# An antibody Fv against a Sphingomonas antitoxin protein

The starting design is an antibody Fv modelled across two helical stretches and the C-terminal tail of its target, an antitoxin Xre/MbcA/ParS-like toxin-binding domain-containing protein from Sphingomonas.

Target: MPADSAERQGRVTTLAWRLLGGRDEAMAFLNNHDEMLGGRPLDLAVASVEGCEAVERAIAAKAVA

Starting design: VH: QVQLQQSGPRLVRPSQTLSLTCAISGDSISSSKSIWSWIRQSPSRGLEWLGRTTLSDGIRNDYAVSVKSRITVNPDTSRNQFTLQLNSVTPEDTALYYCARYSVGVGSSEKLSSYWGQGTLVTVSS VL: QSALTQPASVSGSPGQSITISCTGTSSDVGRYGGVSWYQQHPDKAPKVLLYEINKRASGVSSRFSGSKSGNTASLTISGLQAEDQADYHCSSLDSNLEWVFGGGTKLTVL

Structure prediction before any mutation:
Amino acid sequence: MPADSAERQGRVTTLAWRLLGGRDEAMAFLNNHDEMLGGRPLDLAVASVEGCEAVERAIAAKAVA
Amino acid sequence: QVQLQQSGPRLVRPSQTLSLTCAISGDSISSSKSIWSWIRQSPSRGLEWLGRTTLSDGIRNDYAVSVKSRITVNPDTSRNQFTLQLNSVTPEDTALYYCARYSVGVGSSEKLSSYWGQGTLVTVSS
Amino acid sequence: QSALTQPASVSGSPGQSITISCTGTSSDVGRYGGVSWYQQHPDKAPKVLLYEINKRASGVSSRFSGSKSGNTASLTISGLQAEDQADYHCSSLDSNLEWVFGGGTKLTVL
């Protein structure tokens, strides 16, 4: 996998793990089709900078204080 | 039905440690979906997030920078509760303290679920 | 003081619509784009009304709606009712992954 794509994968995985409760919840979000994003979050994050940023916003939006 | 019951002293002297407990019923503190938090509220600062704990992959704590040097959150799986310790308190730590729990339904159609304790007013005064 | 700016108070009559603003910066409201709103009645804990800008929490009336443009989010309450009289707080995740809150808005229903 290209280095930029691997970095983006690491970013969204770490953020999801940090904000969504744990590994199982993070992988459930990243591996399943998301209607608002229009795709599998991990694929979108790997594919482009814009996709990664959209995934990060989607993760953060699910969390509350 | 998840319920959070708070306890702890309501008066603390400056330089001492503030210690509060949040007992959980209707859920397990070890739940993989749950995030457990402390938030406080004062007239001068409004609501302030202090930190959180999660236990699904071992204990993970995240703390607000403003209190990071003084705060500890300790989950206790045997008593199904979590505590807040805030060291070296000053009168600026006087506030209404809340514990809270939320969960998010990722990979499902589950909506956000959020529950707060009843609040504990802690006064830091001589 | 507060990272997010809200008006201190707003008022409206039963049946009217009101809007409460929440203005932050590119380092908070503008960073990840998510905003949540809490309702707090006197002597009660806050409860989540909206999350993800405009999604209603379970049991929340469709009279409550949210929007965001740039670094400003808005909560709109239509068909104002007496029980809507409460404090309203906005919150957002900042660039340090900490939740920041607005100073709160006291809504009076006249």

Numbering runs sequentially along each chain. Binder residues carry VH or VL, and unprefixed residues are the target's. CDR-H1 and CDR-H2 cover Trp17 to Glu25, including the turn at Gly21. The VL loops meet the helix bearing Glu56 to Lys62, while the tail, Ala63 to Ala65, lies between VH and VL. All structures and binding effects here are computed and would need confirming by experiment.

## The heavy-chain loops and their VL partners

The first design combines VH R52A and VH V104D, and predicted binding is far weaker. VH Arg52 originally hydrogen-bonds to the Arg18 backbone, and VH Val104 rests against Leu20 and Lys62. No reliable placement emerges, perhaps because that bond is removed while a charge enters a nonpolar contact. The start remains the working design.

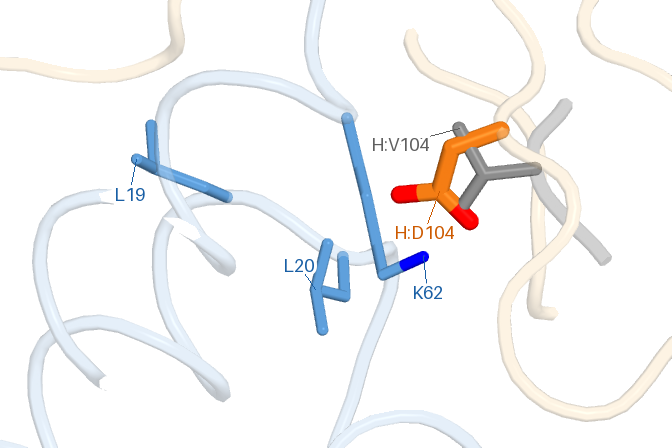
VH V104D is overlaid on the earlier pose near Leu19, Leu20 and Lys62, with the old side chain gray, the new one orange and target residues blue. In every panel, a dashed line is a polar contact in that particular model; the text follows the consensus of the predictions, so the two can differ.

VH D57E with VL L97E also makes predicted binding far weaker. VH Asp57 normally bonds to Trp17 and the Arg23 backbone, while VL Leu97 lies against Leu15 and Arg18. The new complex is too uncertain to read, but a longer acid may misplace those bonds, and glutamate is a poor partner for leucine.

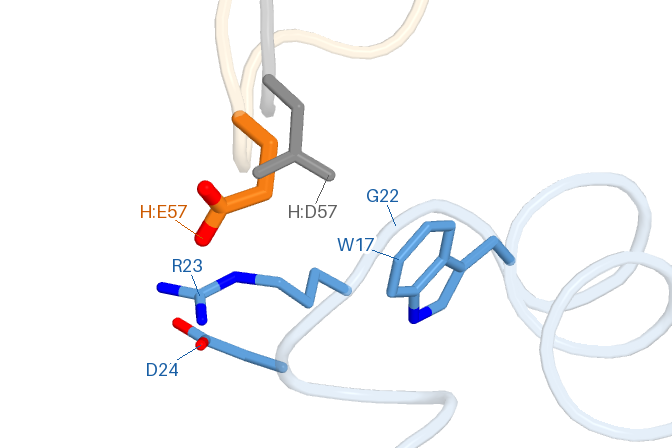
VH D57E is shown with Trp17, Gly22, Arg23 and Asp24.

Predicted binding is weaker with VH V104L and VL E52D. The leucine keeps Lys62 but loses Leu20. In CDR-L2, the shorter acid still touches Ala61 but gives up its packing and salt bridge with Lys62, suggesting that reach matters even when charge is preserved.

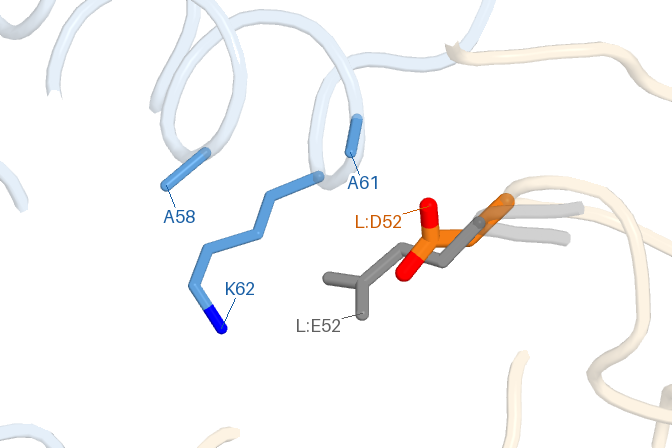
VL E52D appears beside Ala58, Ala61 and Lys62.

## The tail, the turn and the flanking helices

Pairing VH I35T with VH Y102R weakens predicted binding. The smaller threonine only grazes Gly21, where isoleucine packs. VH Tyr102 spans Ala63, Val64 and Ala65, whereas arginine keeps only Val64. A new contact between VH Val106 and Ala28 apparently does not compensate.

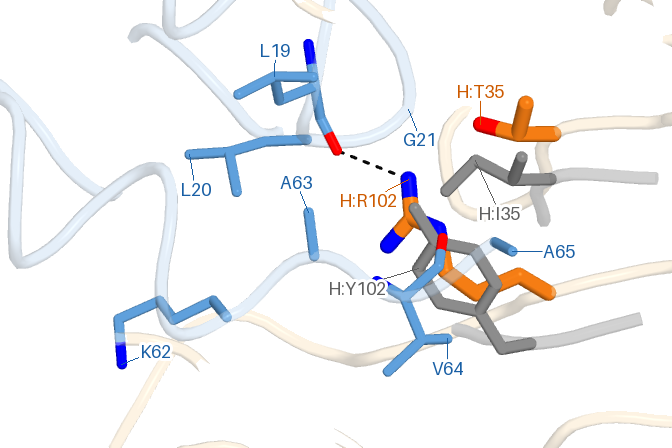
VH Y102R and VH I35T are shown with Leu19 to Gly21 and Lys62 to Ala65.

With VH S32K and VL E52M, predicted binding is weaker. The lysine turns a marginal CDR-H1 position into a salt bridge with Asp24, but neighbouring VH Lys33 leaves Glu25. Methionine preserves packing against Ala61 and Lys62 yet cannot pair with the latter's charge.

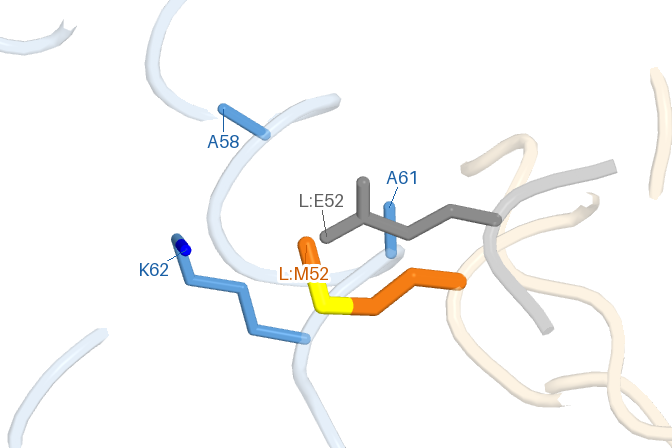
VL E52M is drawn with Ala58, Ala61 and Lys62.

The conservative changes VH R60K and VH Y102F give weaker predicted binding. Lysine stays against Trp17 and Arg18 and adds a bond to the Arg18 backbone, while phenylalanine loses Ala63. The cost may partly lie elsewhere, since VH Asp57 loses its bond to Trp17 and VH Lys33 its contact with Glu25.

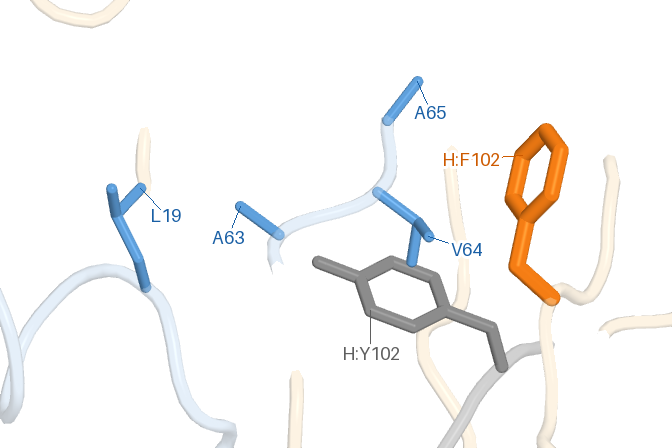
VH Y102F appears with Leu19 and Ala63 to Ala65.

VH K33S plus VH Y102R leaves predicted binding weaker. Serine scarcely reaches Glu25, which the longer lysine rests on. This time arginine bonds to the backbones of Lys62 and Val64 and packs against Ala63 and Val64, but it misses Ala65. Added hydrogen bonds need not outweigh lost packing.

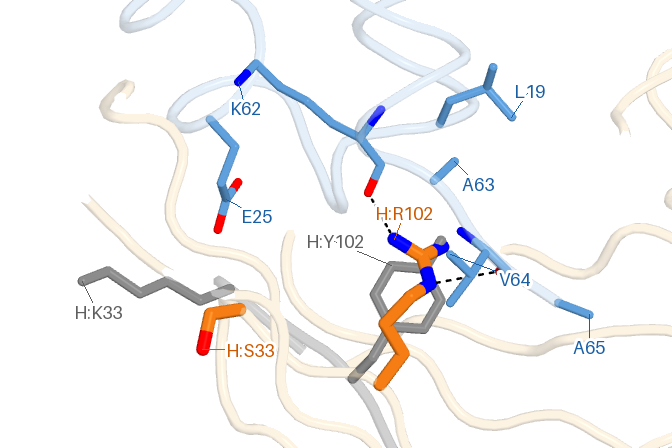
VH Y102R and VH K33S are shown with Leu19, Glu25 and Lys62 to Ala65.

Predicted binding is also weaker for VH L112W with VL Y32E. Tryptophan retains Val64 and adds a bond to the Lys62 backbone. In CDR-L1, glutamate touches Arg57 instead of covering Glu56 and Ala60 as the ring does, possibly because Glu56 repels it. VL Leu93 also loses Leu19.

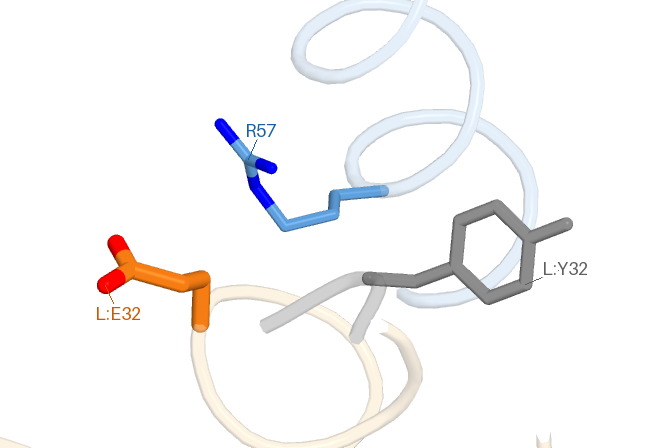
VL Y32E is shown near Arg57, with the old binder overlaid on the new pose.

Combining VH R60K and VH Y102D makes predicted binding far weaker. The original residues cover Trp17, Arg18 and the tail, and the changed Fv has no dependable pose. The same lysine fares less badly alongside VH Y102F, which points to aspartate, small and charged, as a poor match for the nonpolar tail.

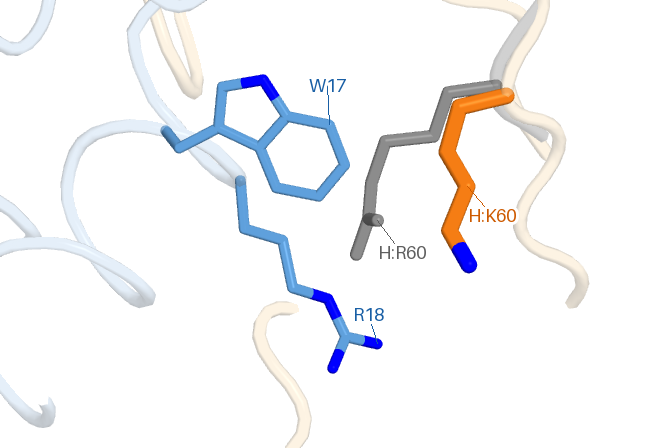
VH R60K is overlaid on the earlier pose beside Trp17 and Arg18.

## CDR-H2 and CDR-L2

VH T54Y and VH D57Y together weaken predicted binding. The pose shifts: VH position 54 moves from the edge of Gly21 to Ala60, and VH Tyr57 meets Arg11 in place of Trp17 and Arg23. VH Ser56 loses its bond to Gly21, among other losses. The rings may be too bulky for the original fit.

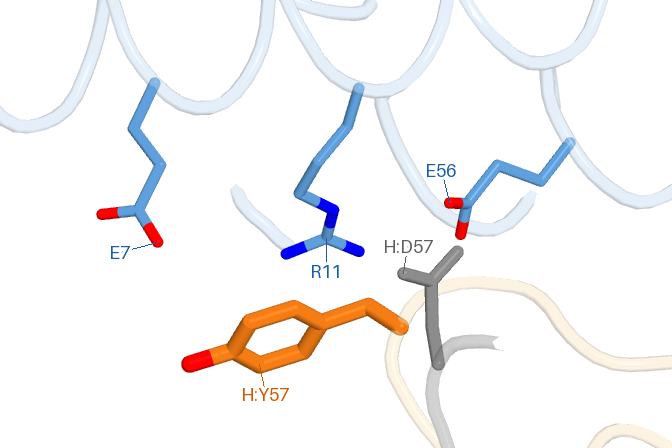
VH D57Y is shown with Glu7, Arg11 and Glu56, with the old binder overlaid on the new pose.

For VH S56F with VL E52D, predicted binding is far weaker. No trustworthy complex results. Phenylalanine lacks the hydroxyl that serine offers the Gly21 backbone, and the shortened VL acid may again fall short of Lys62.

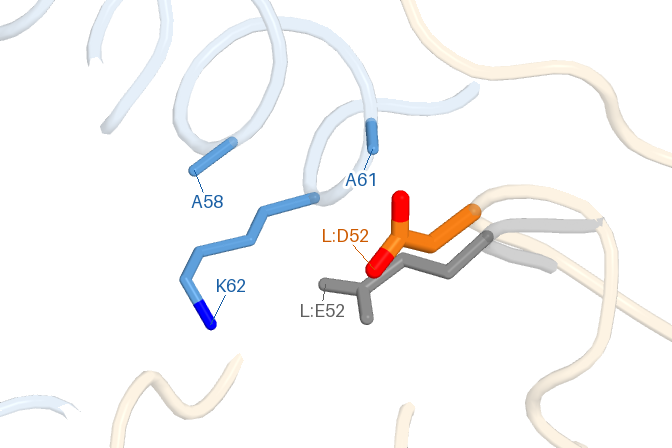
VL E52D is overlaid on the earlier pose near Ala58, Ala61 and Lys62.

The design carrying VH R52E and VL E52Q has weaker predicted binding. VH Glu52 replaces a backbone bond and a like-charge approach to Arg18 with a salt bridge. However, the Fv sits differently, and VL Gln52 leaves Ala61 and Lys62 for Ala63 and the Leu19 backbone. A favorable charge pair does not guarantee a better interface overall.

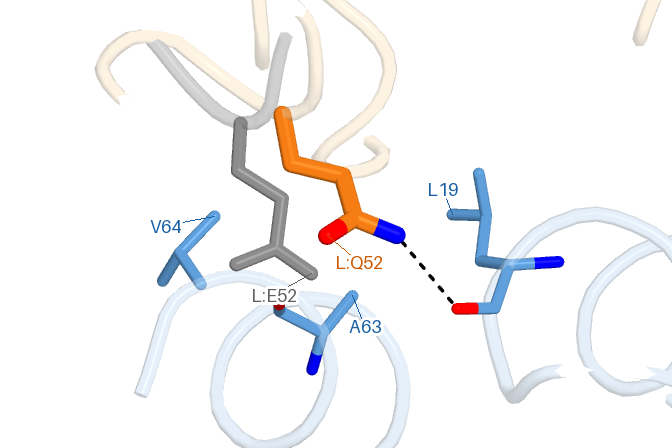
VL E52Q is shown with Leu19, Ala63 and Val64, with the old binder overlaid on the new pose.

## Around Arg18, Ala60 and Gly21

VH R60E with VL Y32R gives far weaker predicted binding. The replaced residues pack against Trp17 and Arg18, and against Glu56 and Ala60, respectively. Both new charges look complementary, but the pose is too uncertain for contacts to explain the result.

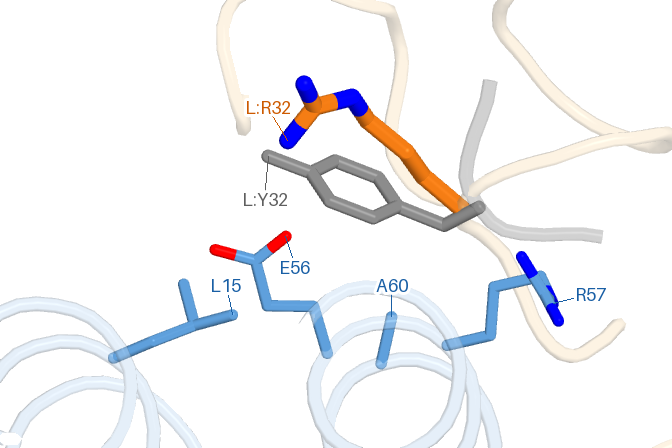
VL Y32R appears with Leu15, Glu56, Arg57 and Ala60.

Predicted binding is far weaker when VH I35T accompanies VH Y102L. Both the Gly21 contact and the tail contact receive smaller side chains, and the Fv cannot be placed with confidence. The threonine fares less badly alongside VH Y102R, so hydrophobicity alone seems insufficient at the tail.

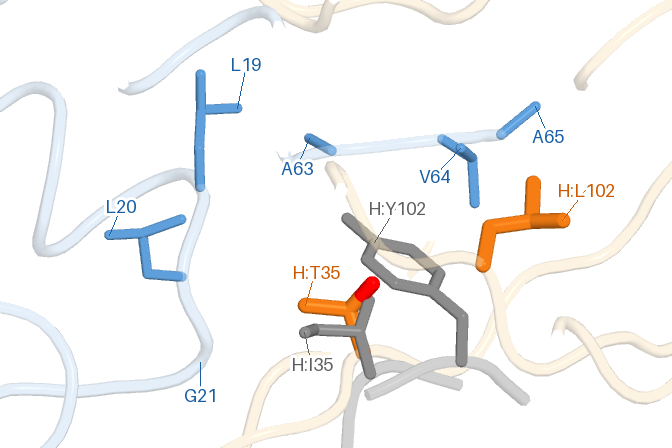
VH Y102L and VH I35T are overlaid on the earlier pose near Leu19 to Gly21 and Ala63 to Ala65.

With VH Y102W and VL E52L, predicted binding is again far weaker. There is no credible pose to inspect. Tryptophan may crowd the tail where tyrosine fits, and leucine cannot form the salt bridge to Lys62.

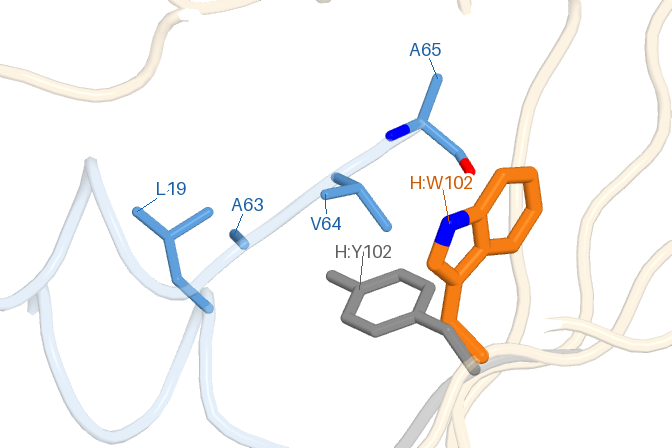
VH Y102W is overlaid on the earlier pose beside Leu19 and Ala63 to Ala65.

VH R60Q with VL G34A makes predicted binding stronger. Glutamine trades packing against Trp17 and Arg18 for a hydrogen bond to Arg18, plausibly easing repulsion between positive charges. Alanine sets a methyl group against Ala60, where glycine only brushes Ala61. VH Asp62 gains packing with Arg18, and VL Arg31 pairs with Glu56, although it also nears Arg11 and VL Leu93 loses Leu19. Neither change can be credited alone, and both enter the working design.

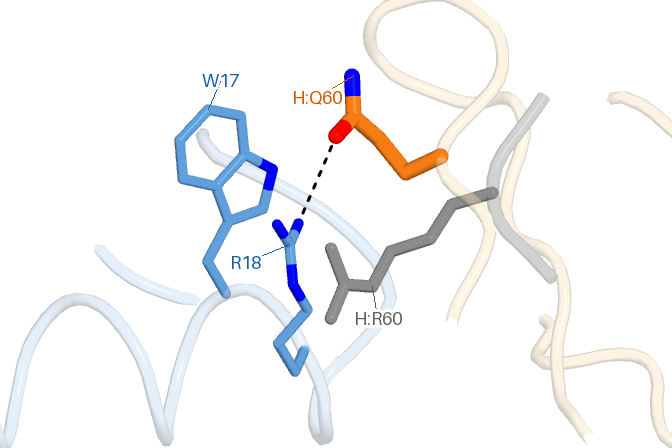
VH R60Q is shown with Trp17 and Arg18.

Adding VH K33G and VH S34G gives stronger predicted binding than the updated working design. VH Gly33 loses the lysine's packing against Glu25 but keeps its backbone bond to that residue and gains a backbone-to-backbone bond with Gly21. VH position 34 hardly meets Gly21 before or after. Glycine's flexibility may let the loop settle against the turn, although VH Asp62 loses packing with Arg18 and VH Val106 with Phe29. Both changes are kept.

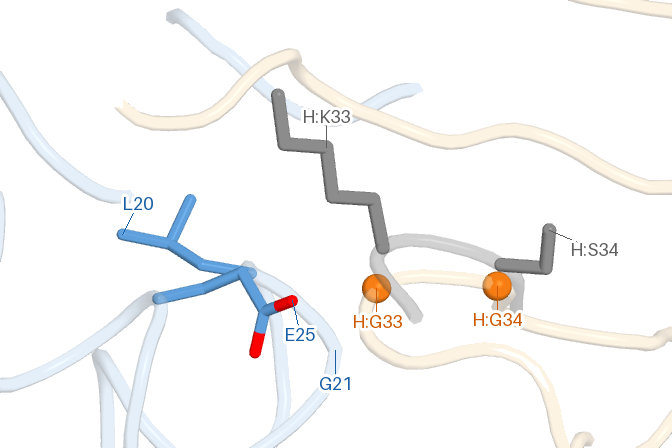
VH K33G and VH S34G appear with Leu20, Gly21 and Glu25.

## The whole interface

The best design carries VH K33G, VH S34G, VH R60Q and VL G34A. Its predicted binding is far stronger than the start's, and its interface is modelled with moderate confidence.

Final design: VH: QVQLQQSGPRLVRPSQTLSLTCAISGDSISSSGGIWSWIRQSPSRGLEWLGRTTLSDGIQNDYAVSVKSRITVNPDTSRNQFTLQLNSVTPEDTALYYCARYSVGVGSSEKLSSYWGQGTLVTVSS VL: QSALTQPASVSGSPGQSITISCTGTSSDVGRYGAVSWYQQHPDKAPKVLLYEINKRASGVSSRFSGSKSGNTASLTISGLQAEDQADYHCSSLDSNLEWVFGGGTKLTVL

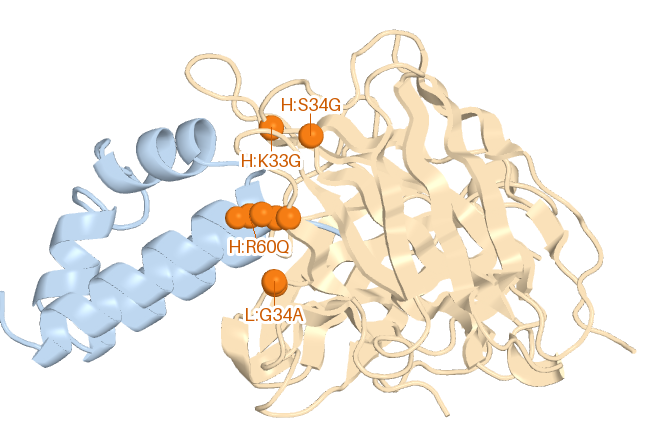
The whole final complex shows the target in pale blue and the binder in pale orange, with side chains that differ from the start as orange spheres.

The predictions favor an aromatic and aliphatic cradle for the tail, built from VH Trp49, VH Tyr102, VH Leu112, VL Trp99 and VL Phe101, with VL Tyr38 bonding to the Ala65 backbone. Every design replacing VH Tyr102 has weaker predicted binding, though each includes another change.

At the Gly21 turn, they favor a flexible CDR-H1 backbone, packing from VH Ile35 and short polar side chains at VH positions 56 and 57. Near Arg18, VH Asp62 supplies a salt bridge, and neutral glutamine appears to suit VH position 60, although its hydrogen bond is absent from the final model.

Along the later helix, they favor VL Arg31 opposite Glu56, the VL Tyr32 ring and small VL Ala34 against Ala60, and VH Val104 against Lys62. Glutamate remains the choice at VL position 52, though it ends up contacting Ala61 without the Lys62 salt bridge.

Because all changes come in pairs, the cautions are inferences: the predictions argue against putting charges in place of nonpolar packing, adding bulky rings to CDR-H2, and giving up a fitted contact for a promising charge pair.